Scientist: What is the phenylalanine in the middle of this site? The target is CutA, a bacterial divalent-cation tolerance protein: MRFTLHAFVMTTQRSSPLLVLTTVAKKSDAASLARRLVSEKLAACVTTLPAAKSCYVWKNKLCSETEFLLVIKTLTRHFPRLEKRLREIHPYECPEILGLPASRVSRTYLAWLRQAID
The starting minibinder is: SKSPKFQKLEARLDVFMEKHFKKFLKEIAKNPDMRAEVYRVHANAFGKSEEEVALDIVKVLYKYAPEIMTKDEKKEFMKILKDHPEFLAKLNQ

Predicted complex (target, then binder):
């Protein structure tokens, strides 16, 4: 790697923590996705929240769906592979995949997260 | 996209960064406030050009220079910035 300003900027970006949100309808799919993402080192941890309700307007009607919310803890550098893998194995044709950068993180947790997926 | 004026600054900063790259990464890692400012640059990078994001990172280095750079390193860094006053002005905003 050339040690340029561009490389420095990219290194600081790629090593930053990222939360990724996705939802599924079935508990079994939530468990399957979590296990696969962690075992494939695409996520350090996946937290599943049950009994989530998604409320939205579709075709001018207020809709409500019960879902499981997955909070995927990863690094920015893993997002392209994570997104590709989710498109391959997620049960929805057009899954919700939202990346949320974490601007603050404890030093010891960040060290653990990086070791878990590097 | 990068302007020709930025490319001249970047070429000089590349020489400086080659010397101190790993040191500055370590300083970011051990300083939680500096680290958070770096991560905020990237969290806010949507819609910004490559030049804008790079300057935002240089601005963090500029702010933390008293804490992370030796006297000689600061002198070299400031000489580069002073030779490009249009960008130095942006770092002071």
């Amino acid at each position: 790697m050339r040690f340029t300003l561009h490389a420095f900027v990219m290194t600081t970006q790629r090593s930053s923590p990222l939360l990724v949100l996705t939802t599924v309808a079935k508990k079994s799919d939530a468990a399957s996705l979590a296990r696969r993402l962690v075992s494939e080192k695409l996520a350090a941890c996946v937290t599943t929240l049950p009994a989530a309700k998604s409320c939205y307007v579709w075709k001018n009607k207020l809709c409500s769906e019960t879902e499981f919310l997955l909070v995927i803890k990863t690094l920015t550098r893993h997002f392209p592979r994570l997104e590709k893998r989710l498109r391959e194995i997620h049960p929805y044709e057009c899954p919700e995949i939202l990346g949320l950068p974490a601007s603050r993180v404890s030093r010891t947790y960040l060290a653990w997260l990086r070791q878990a997926i590097d | 996209s990068k302007s020709p004026k930025f490319q001249k600054l970047e070429a000089r900063l590349d020489v400086f960064m080659e010397k101190h790259f790993k040191k500055f990464l370590k300083e970011i890692a051990k300083n939680p406030d500096m680290r958070a400012e770096v991560y905020r640059v990237h969290a806010n990078a949507f819609g910004k050009s490559e030049e804008e994001v790079a300057l935002d990172i240089v601005k963090v280095l500029y702010k933390y220079a008293p804490e992370i750079m030796t006297k000689d390193e600061k002198k070299e860094f400031m000489k580069i910035l002073k030779d490009h006053p249009e960008f130095l002005a942006k770092l002071n905003q």

Colleague: That is target Phe8, on a helix near the N-terminus, surrounded by hydrophobic side chains from binder helices 1 and 3. Binder helix 2 reaches across to target residues 101 to 114. All structures and binding changes here are computed predictions, with nothing measured at the bench.

Scientist: How does the binder mutant A29E+Y39P+E50D fare? Ala29 has no steady contact, Tyr39 lies against target Ser16, Pro17, Ser103 and Leu110 and hydrogen-bonds to Arg114, and Glu50 hydrogen-bonds to target His6.

Colleague: It comes out far behind the start in the prediction. Glu29 pairs with target Arg114 but sits near Asp118, Pro39 touches only Ser15 and Leu110, and Asp50 loses His6. Proline may disturb helix 2, though the mutations aren't separated.

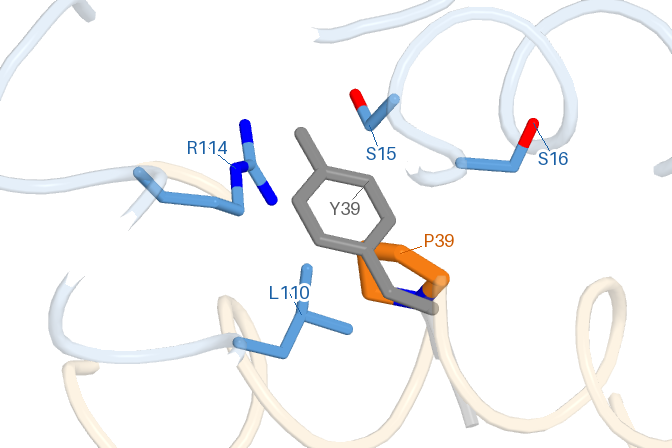
Y39P near target Ser15, Ser16, Leu110 and Arg114, old binder overlaid on the new pose, with the old side chain gray, the new orange and target residues blue. Here and below, any dashes link polar atoms that lie close in one sampled model; the text goes by what most predictions agree on, which may be fewer bonds.

Scientist: And R35N, in helix 2? Arg35 hydrogen-bonds to the backbone of target Val105 and leans on Leu110.

Colleague: That is predicted to weaken binding greatly. Asn35 only grazes Leu110 and is probably too short to reach that backbone.

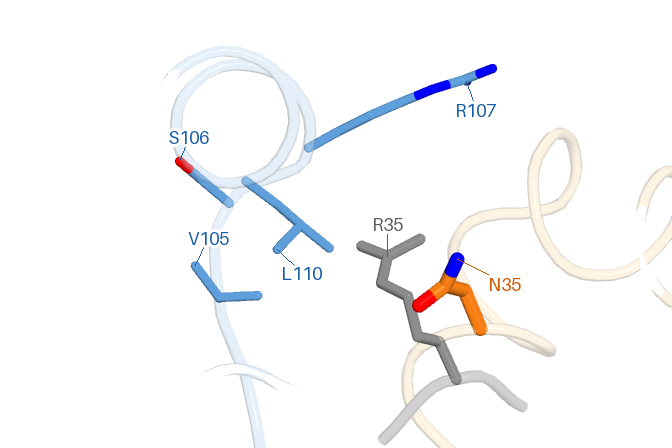
R35N beside target Val105, Arg107 and Leu110.

Scientist: What about A36Q? Ala36 rests against target Arg104.

Colleague: The prediction is about level. Gln36 adds a hydrogen bond to target Val105's backbone, while binder Asp33 loses its salt bridge to Arg104, so the two may cancel.

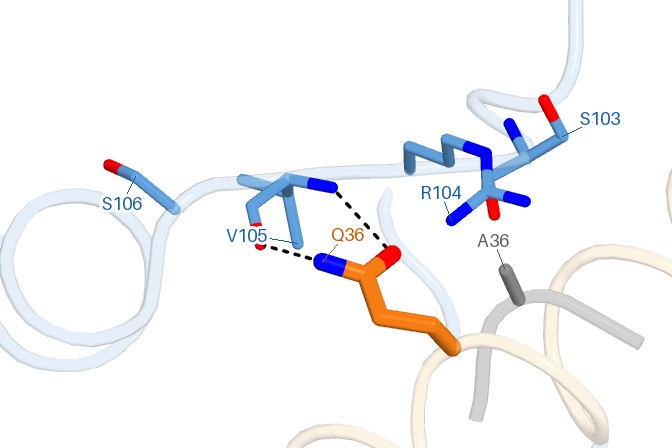
A36Q beside target Arg104 and Val105.

Scientist: Phe24, in helix 1, touches target Phe8. What does F24L do?

Colleague: It falls far behind, with no reliable pose predicted. Leucine is hydrophobic too, so the ring's size and shape probably matter, against Phe8 or within the binder.

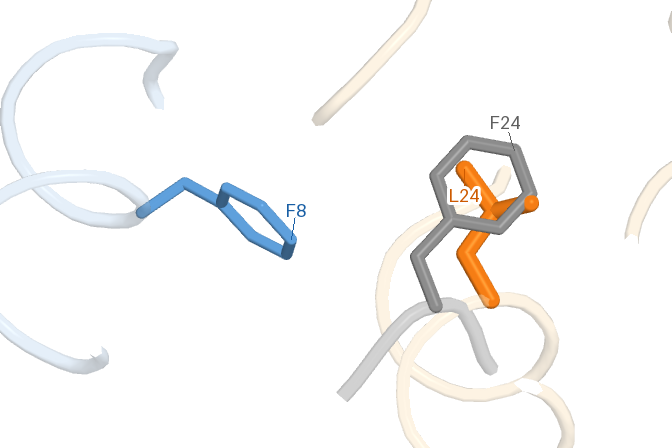
F24L near target Phe8, overlaid on the earlier pose.

Scientist: Take Y39D+H42F+V58I. Alongside Tyr39 in helix 2, His42 touches target Val9, Thr12 and Gln13, hydrogen-bonding to Thr12 and Gln13's backbone. Val58 touches target Leu5.

Colleague: Predicted binding weakens. Asp39 forms a salt bridge with target Arg114 but loses Ser103 and Leu110. Phe42 keeps its neighbours without the hydrogen bonds, and Ile58 still meets Leu5. The new charge pair may not repay those losses.

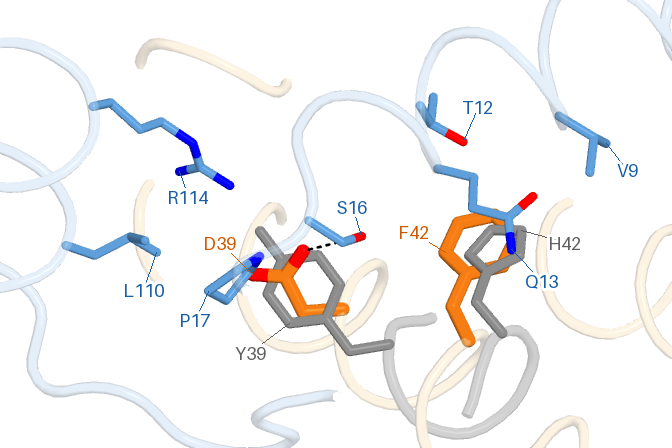
Y39D and H42F with target Thr12, Gln13, Ser16 and Arg114.

Scientist: What if R35I replaces the arginine that reaches target Val105 and Leu110?

Colleague: It comes out behind in the prediction. Ile35 only brushes Leu110, and its side chain cannot hydrogen-bond to Val105, which may be the cost.

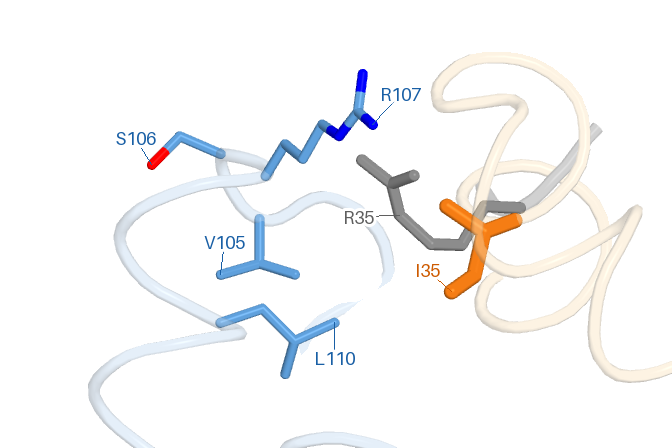
R35I beside target Val105 and Leu110.

Scientist: And E18I, in helix 1? Glu18 makes a backbone-to-backbone hydrogen bond with target Phe3.

Colleague: Predicted binding is much weaker, and no pose is trustworthy. A backbone contact doesn't explain that, though branched isoleucine might disturb the local geometry.

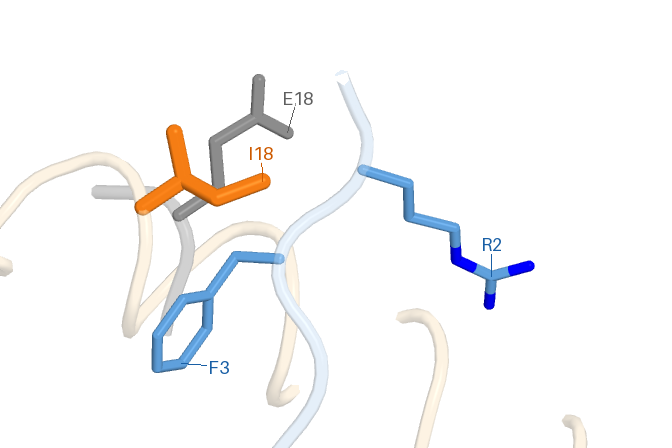
E18I near target Arg2 and Phe3.

Scientist: How about K30Y? Lys30, in helix 1, hardly reaches target Arg107.

Colleague: It is predicted to strengthen binding and becomes the running best. Tyr30 settles against Arg107, plausibly because an aromatic face suits arginine better than another positive charge does.

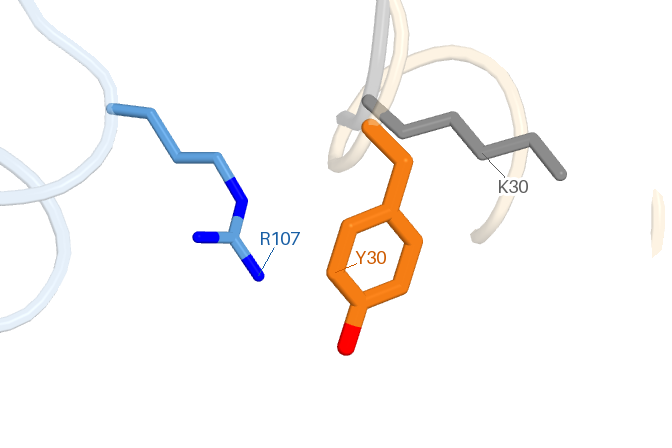
K30Y beside target Arg107.

Scientist: From there, Y30Q+R35Y+A36Q? Tyr30 and Arg35 both touch target Arg107, Arg35 bonds to Val105, and Ala36 meets Arg104.

Colleague: Predicted binding hardly changes, so we keep K30Y alone. Gln30 loses contact, Tyr35 lies on target Leu110, and Gln36 bonds to Val105's backbone, perhaps standing in for Arg35.

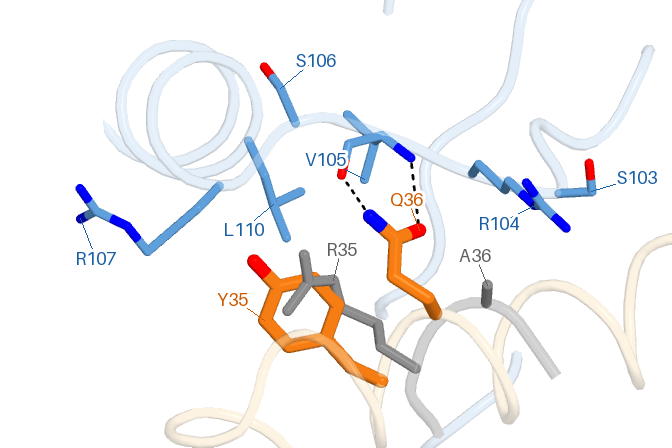
R35Y and A36Q with target Arg104, Val105 and Leu110.

Scientist: What of K2R+M17R+A54L? Lys2 grazes target His6, Met17 lies against Thr4, Leu5 and Phe8, and Ala54 skims Leu5 and Val9.

Colleague: The mutant lands far behind, without a dependable predicted pose. Burying Arg17's charge in a hydrophobic patch is one suspect, and crowding by Leu54 is another.

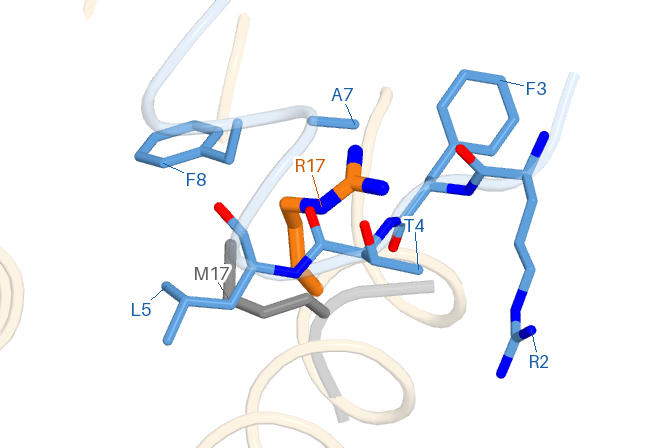
M17R near target Thr4, Leu5 and Phe8, overlaid on the earlier pose.

Scientist: And R40Y? Arg40, in helix 2, makes only slight contact with target Ser103.

Colleague: That is predicted to weaken binding sharply, leaving no credible pose. So slight a contact doesn't account for it.

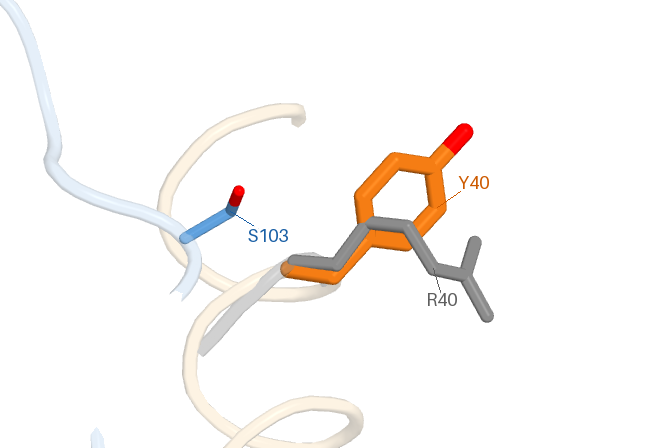
R40Y near target Ser103, overlaid on the earlier pose.

Scientist: Consider F21G+I28V+L61F. All three old residues touch target Phe8, and Phe21 also meets Phe3 and Ala7.

Colleague: It comes out ahead in the prediction and is the new running best. Gly21 makes little contact, while Val28 and Phe61 touch Phe8. Binder Met17 and Leu25 gain target Phe3, and Glu18 gains Arg2. Removing the ring at 21 may let the target's tail settle closer, but no mutant isolates that.

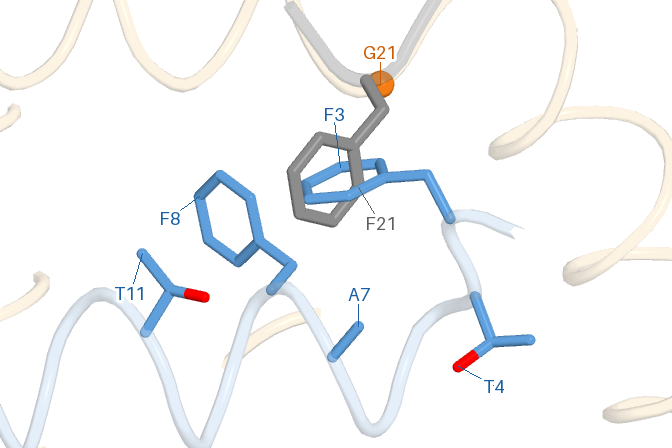
F21G with target Phe3, Ala7 and Phe8.

Scientist: Val28 now touches target Phe8. What happens on reverting it with V28I?

Colleague: The prediction stays about even, and Val28 is retained. Ile28 also meets Phe8, which suggests the preceding gain comes from F21G, L61F or both.

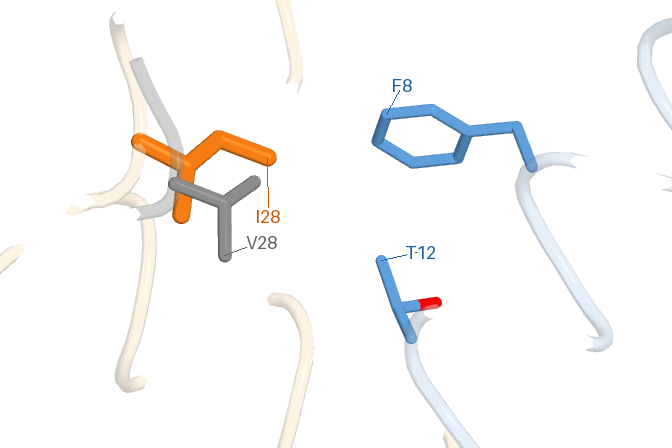
V28I beside target Phe8 and Thr12.

Scientist: And H42T? His42 now hydrogen-bonds to target Thr12 and the backbones of Val9 and Gln13, nestling against all three.

Colleague: Predicted binding drops steeply. Thr42 touches only Gln13. With the Phe42 mutant also behind, the position seems to need both reach and hydrogen bonding.

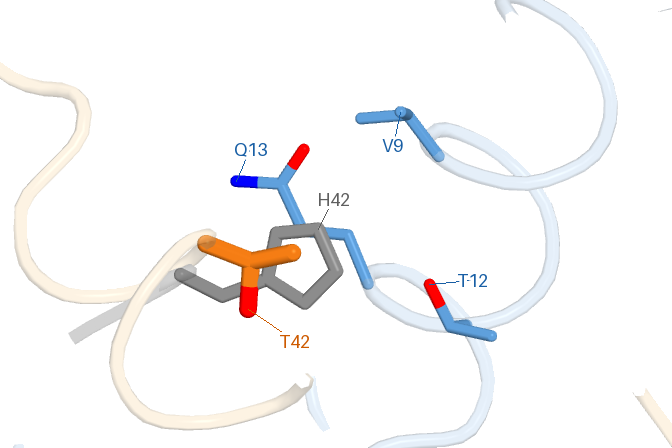
H42T with target Val9, Thr12 and Gln13.

Scientist: How does E18D+L25F+R35N do? Glu18 meets target Arg2 and Phe3, Leu25 touches Phe3, Phe8 and Thr11, and Arg35 holds Val105 and Arg107.

Colleague: It trails far behind in the prediction. Asp18 keeps Phe3 but loses Arg2, Phe25 adds Ala7, and Asn35 loses both of arginine's partners. R35N was costly alone, so it may suffice here.

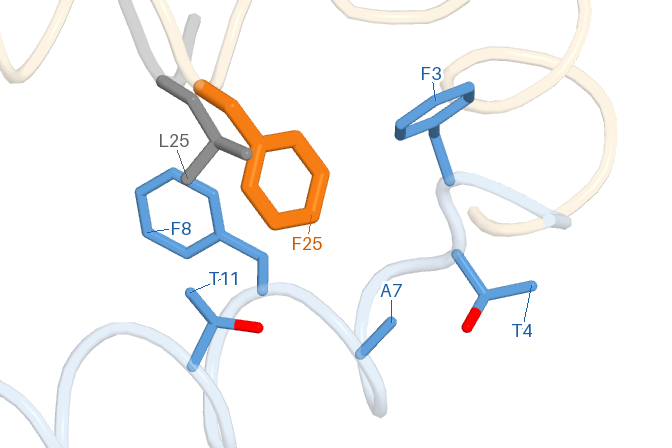
L25F with target Phe3, Ala7, Phe8 and Thr11, old binder overlaid on the new pose.

Scientist: What about D33E? Asp33, in helix 2, forms the salt bridge with target Arg104.

Colleague: It is predicted to weaken binding greatly. Glu33 has no steady contact, and binder Tyr39 loses target Pro17 and Val105. A36Q loses the same bridge at little cost, so a wider shift of helix 2 may be responsible.

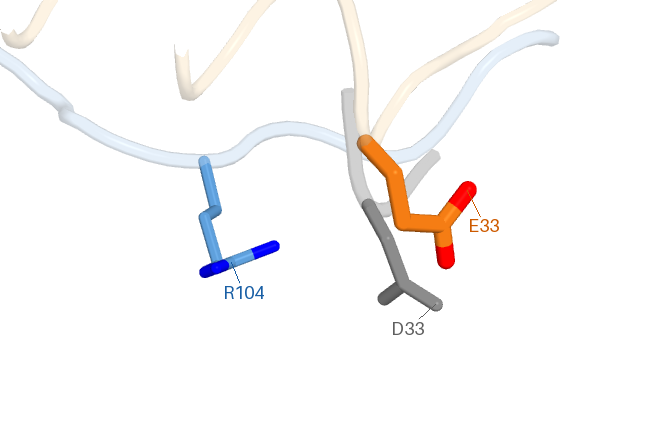
D33E near target Arg104.

Scientist: And R35L, replacing the arginine against target Val105 and Arg107?

Colleague: The prediction puts it far behind, with no convincing pose. As with Asn35 and Ile35, the backbone hydrogen bond probably goes unreplaced.

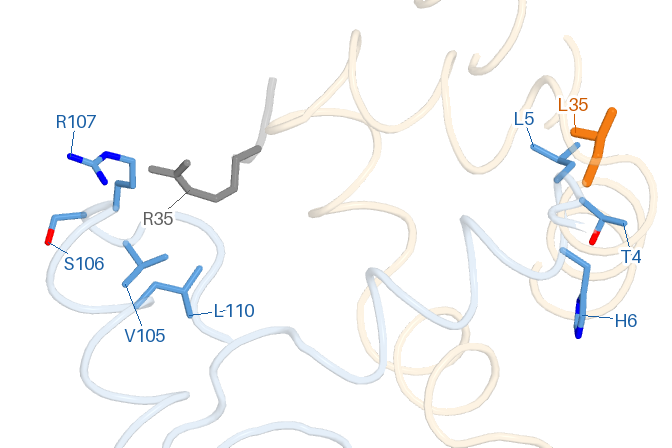
R35L near target Val105, Arg107 and Leu110, overlaid on the earlier pose.

Scientist: Binder Ala11, in helix 1, has no steady target contact. What does A11K do?

Colleague: Predicted binding is essentially unchanged, and the running best stands. Lys11 finds no partner either, presumably lying outside the interface.

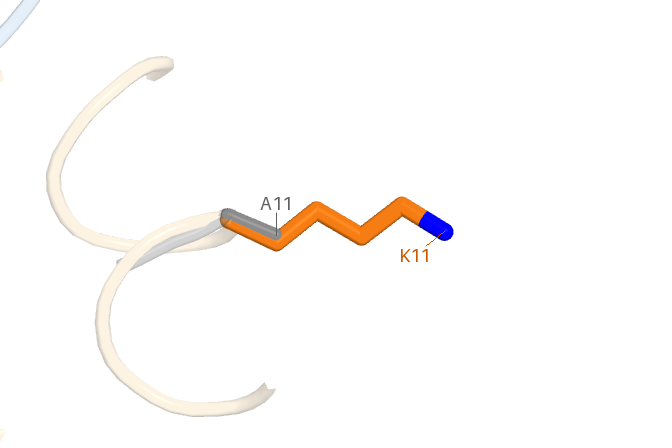
A11K, with no target residue close enough to draw.

Scientist: What about M17F+F24L+Y39A? Met17 spans target Phe3, Thr4, Leu5 and Phe8, Phe24 meets Phe8, and Tyr39 lies among Ser16, Pro17, Ser103, Val105 and Leu110, bonding to Arg114.

Colleague: It comes out far behind, and the predicted pose is unreliable. F24L did that alone, so the other mutations can't be judged separately.

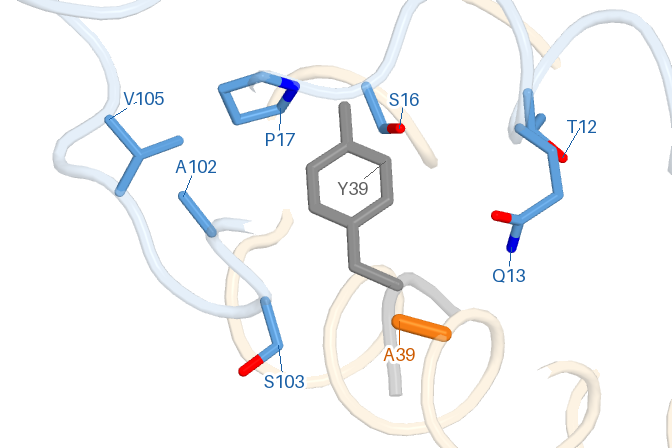
Y39A with target Ser16, Pro17, Ser103 and Val105.

Scientist: Which design is best overall?

Colleague: The one carrying F21G+I28V+K30Y+L61F, which comes out ahead of the start with a confidently predicted interface: SKSPKFQKLEARLDVFMEKHGKKFLKEVAYNPDMRAEVYRVHANAFGKSEEEVALDIVKVFYKYAPEIMTKDEKKEFMKILKDHPEFLAKLNQ

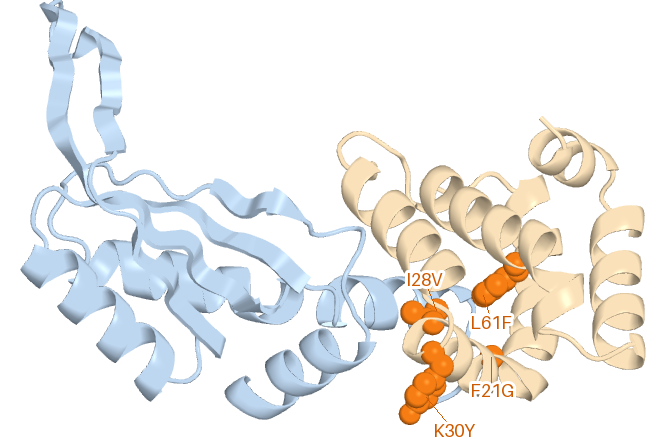
The final complex, target pale blue and binder pale orange, with side chains that differ from the start as orange spheres.

Scientist: So what does this target want from a binder?

Colleague: The predictions favor a hydrophobic cradle for target Phe3 and Phe8: binder Met17, Phe24, Leu25, Ile57 and Phe61, with valine or isoleucine at 28. Gly21 and Phe61 are supported only in combination. Along helix 2, they favor His42 hydrogen-bonding to the target's first helix, Tyr39 spanning both target segments, and a side chain that bonds to Val105's backbone, such as Arg35. An aromatic residue at 30 suits target Arg107.

They disfavor leucine at 24, threonine at 42, and asparagine, isoleucine or leucine at 35. They also favor keeping Glu18, Asp33 and Arg40, whose replacements cost more than their contacts would suggest.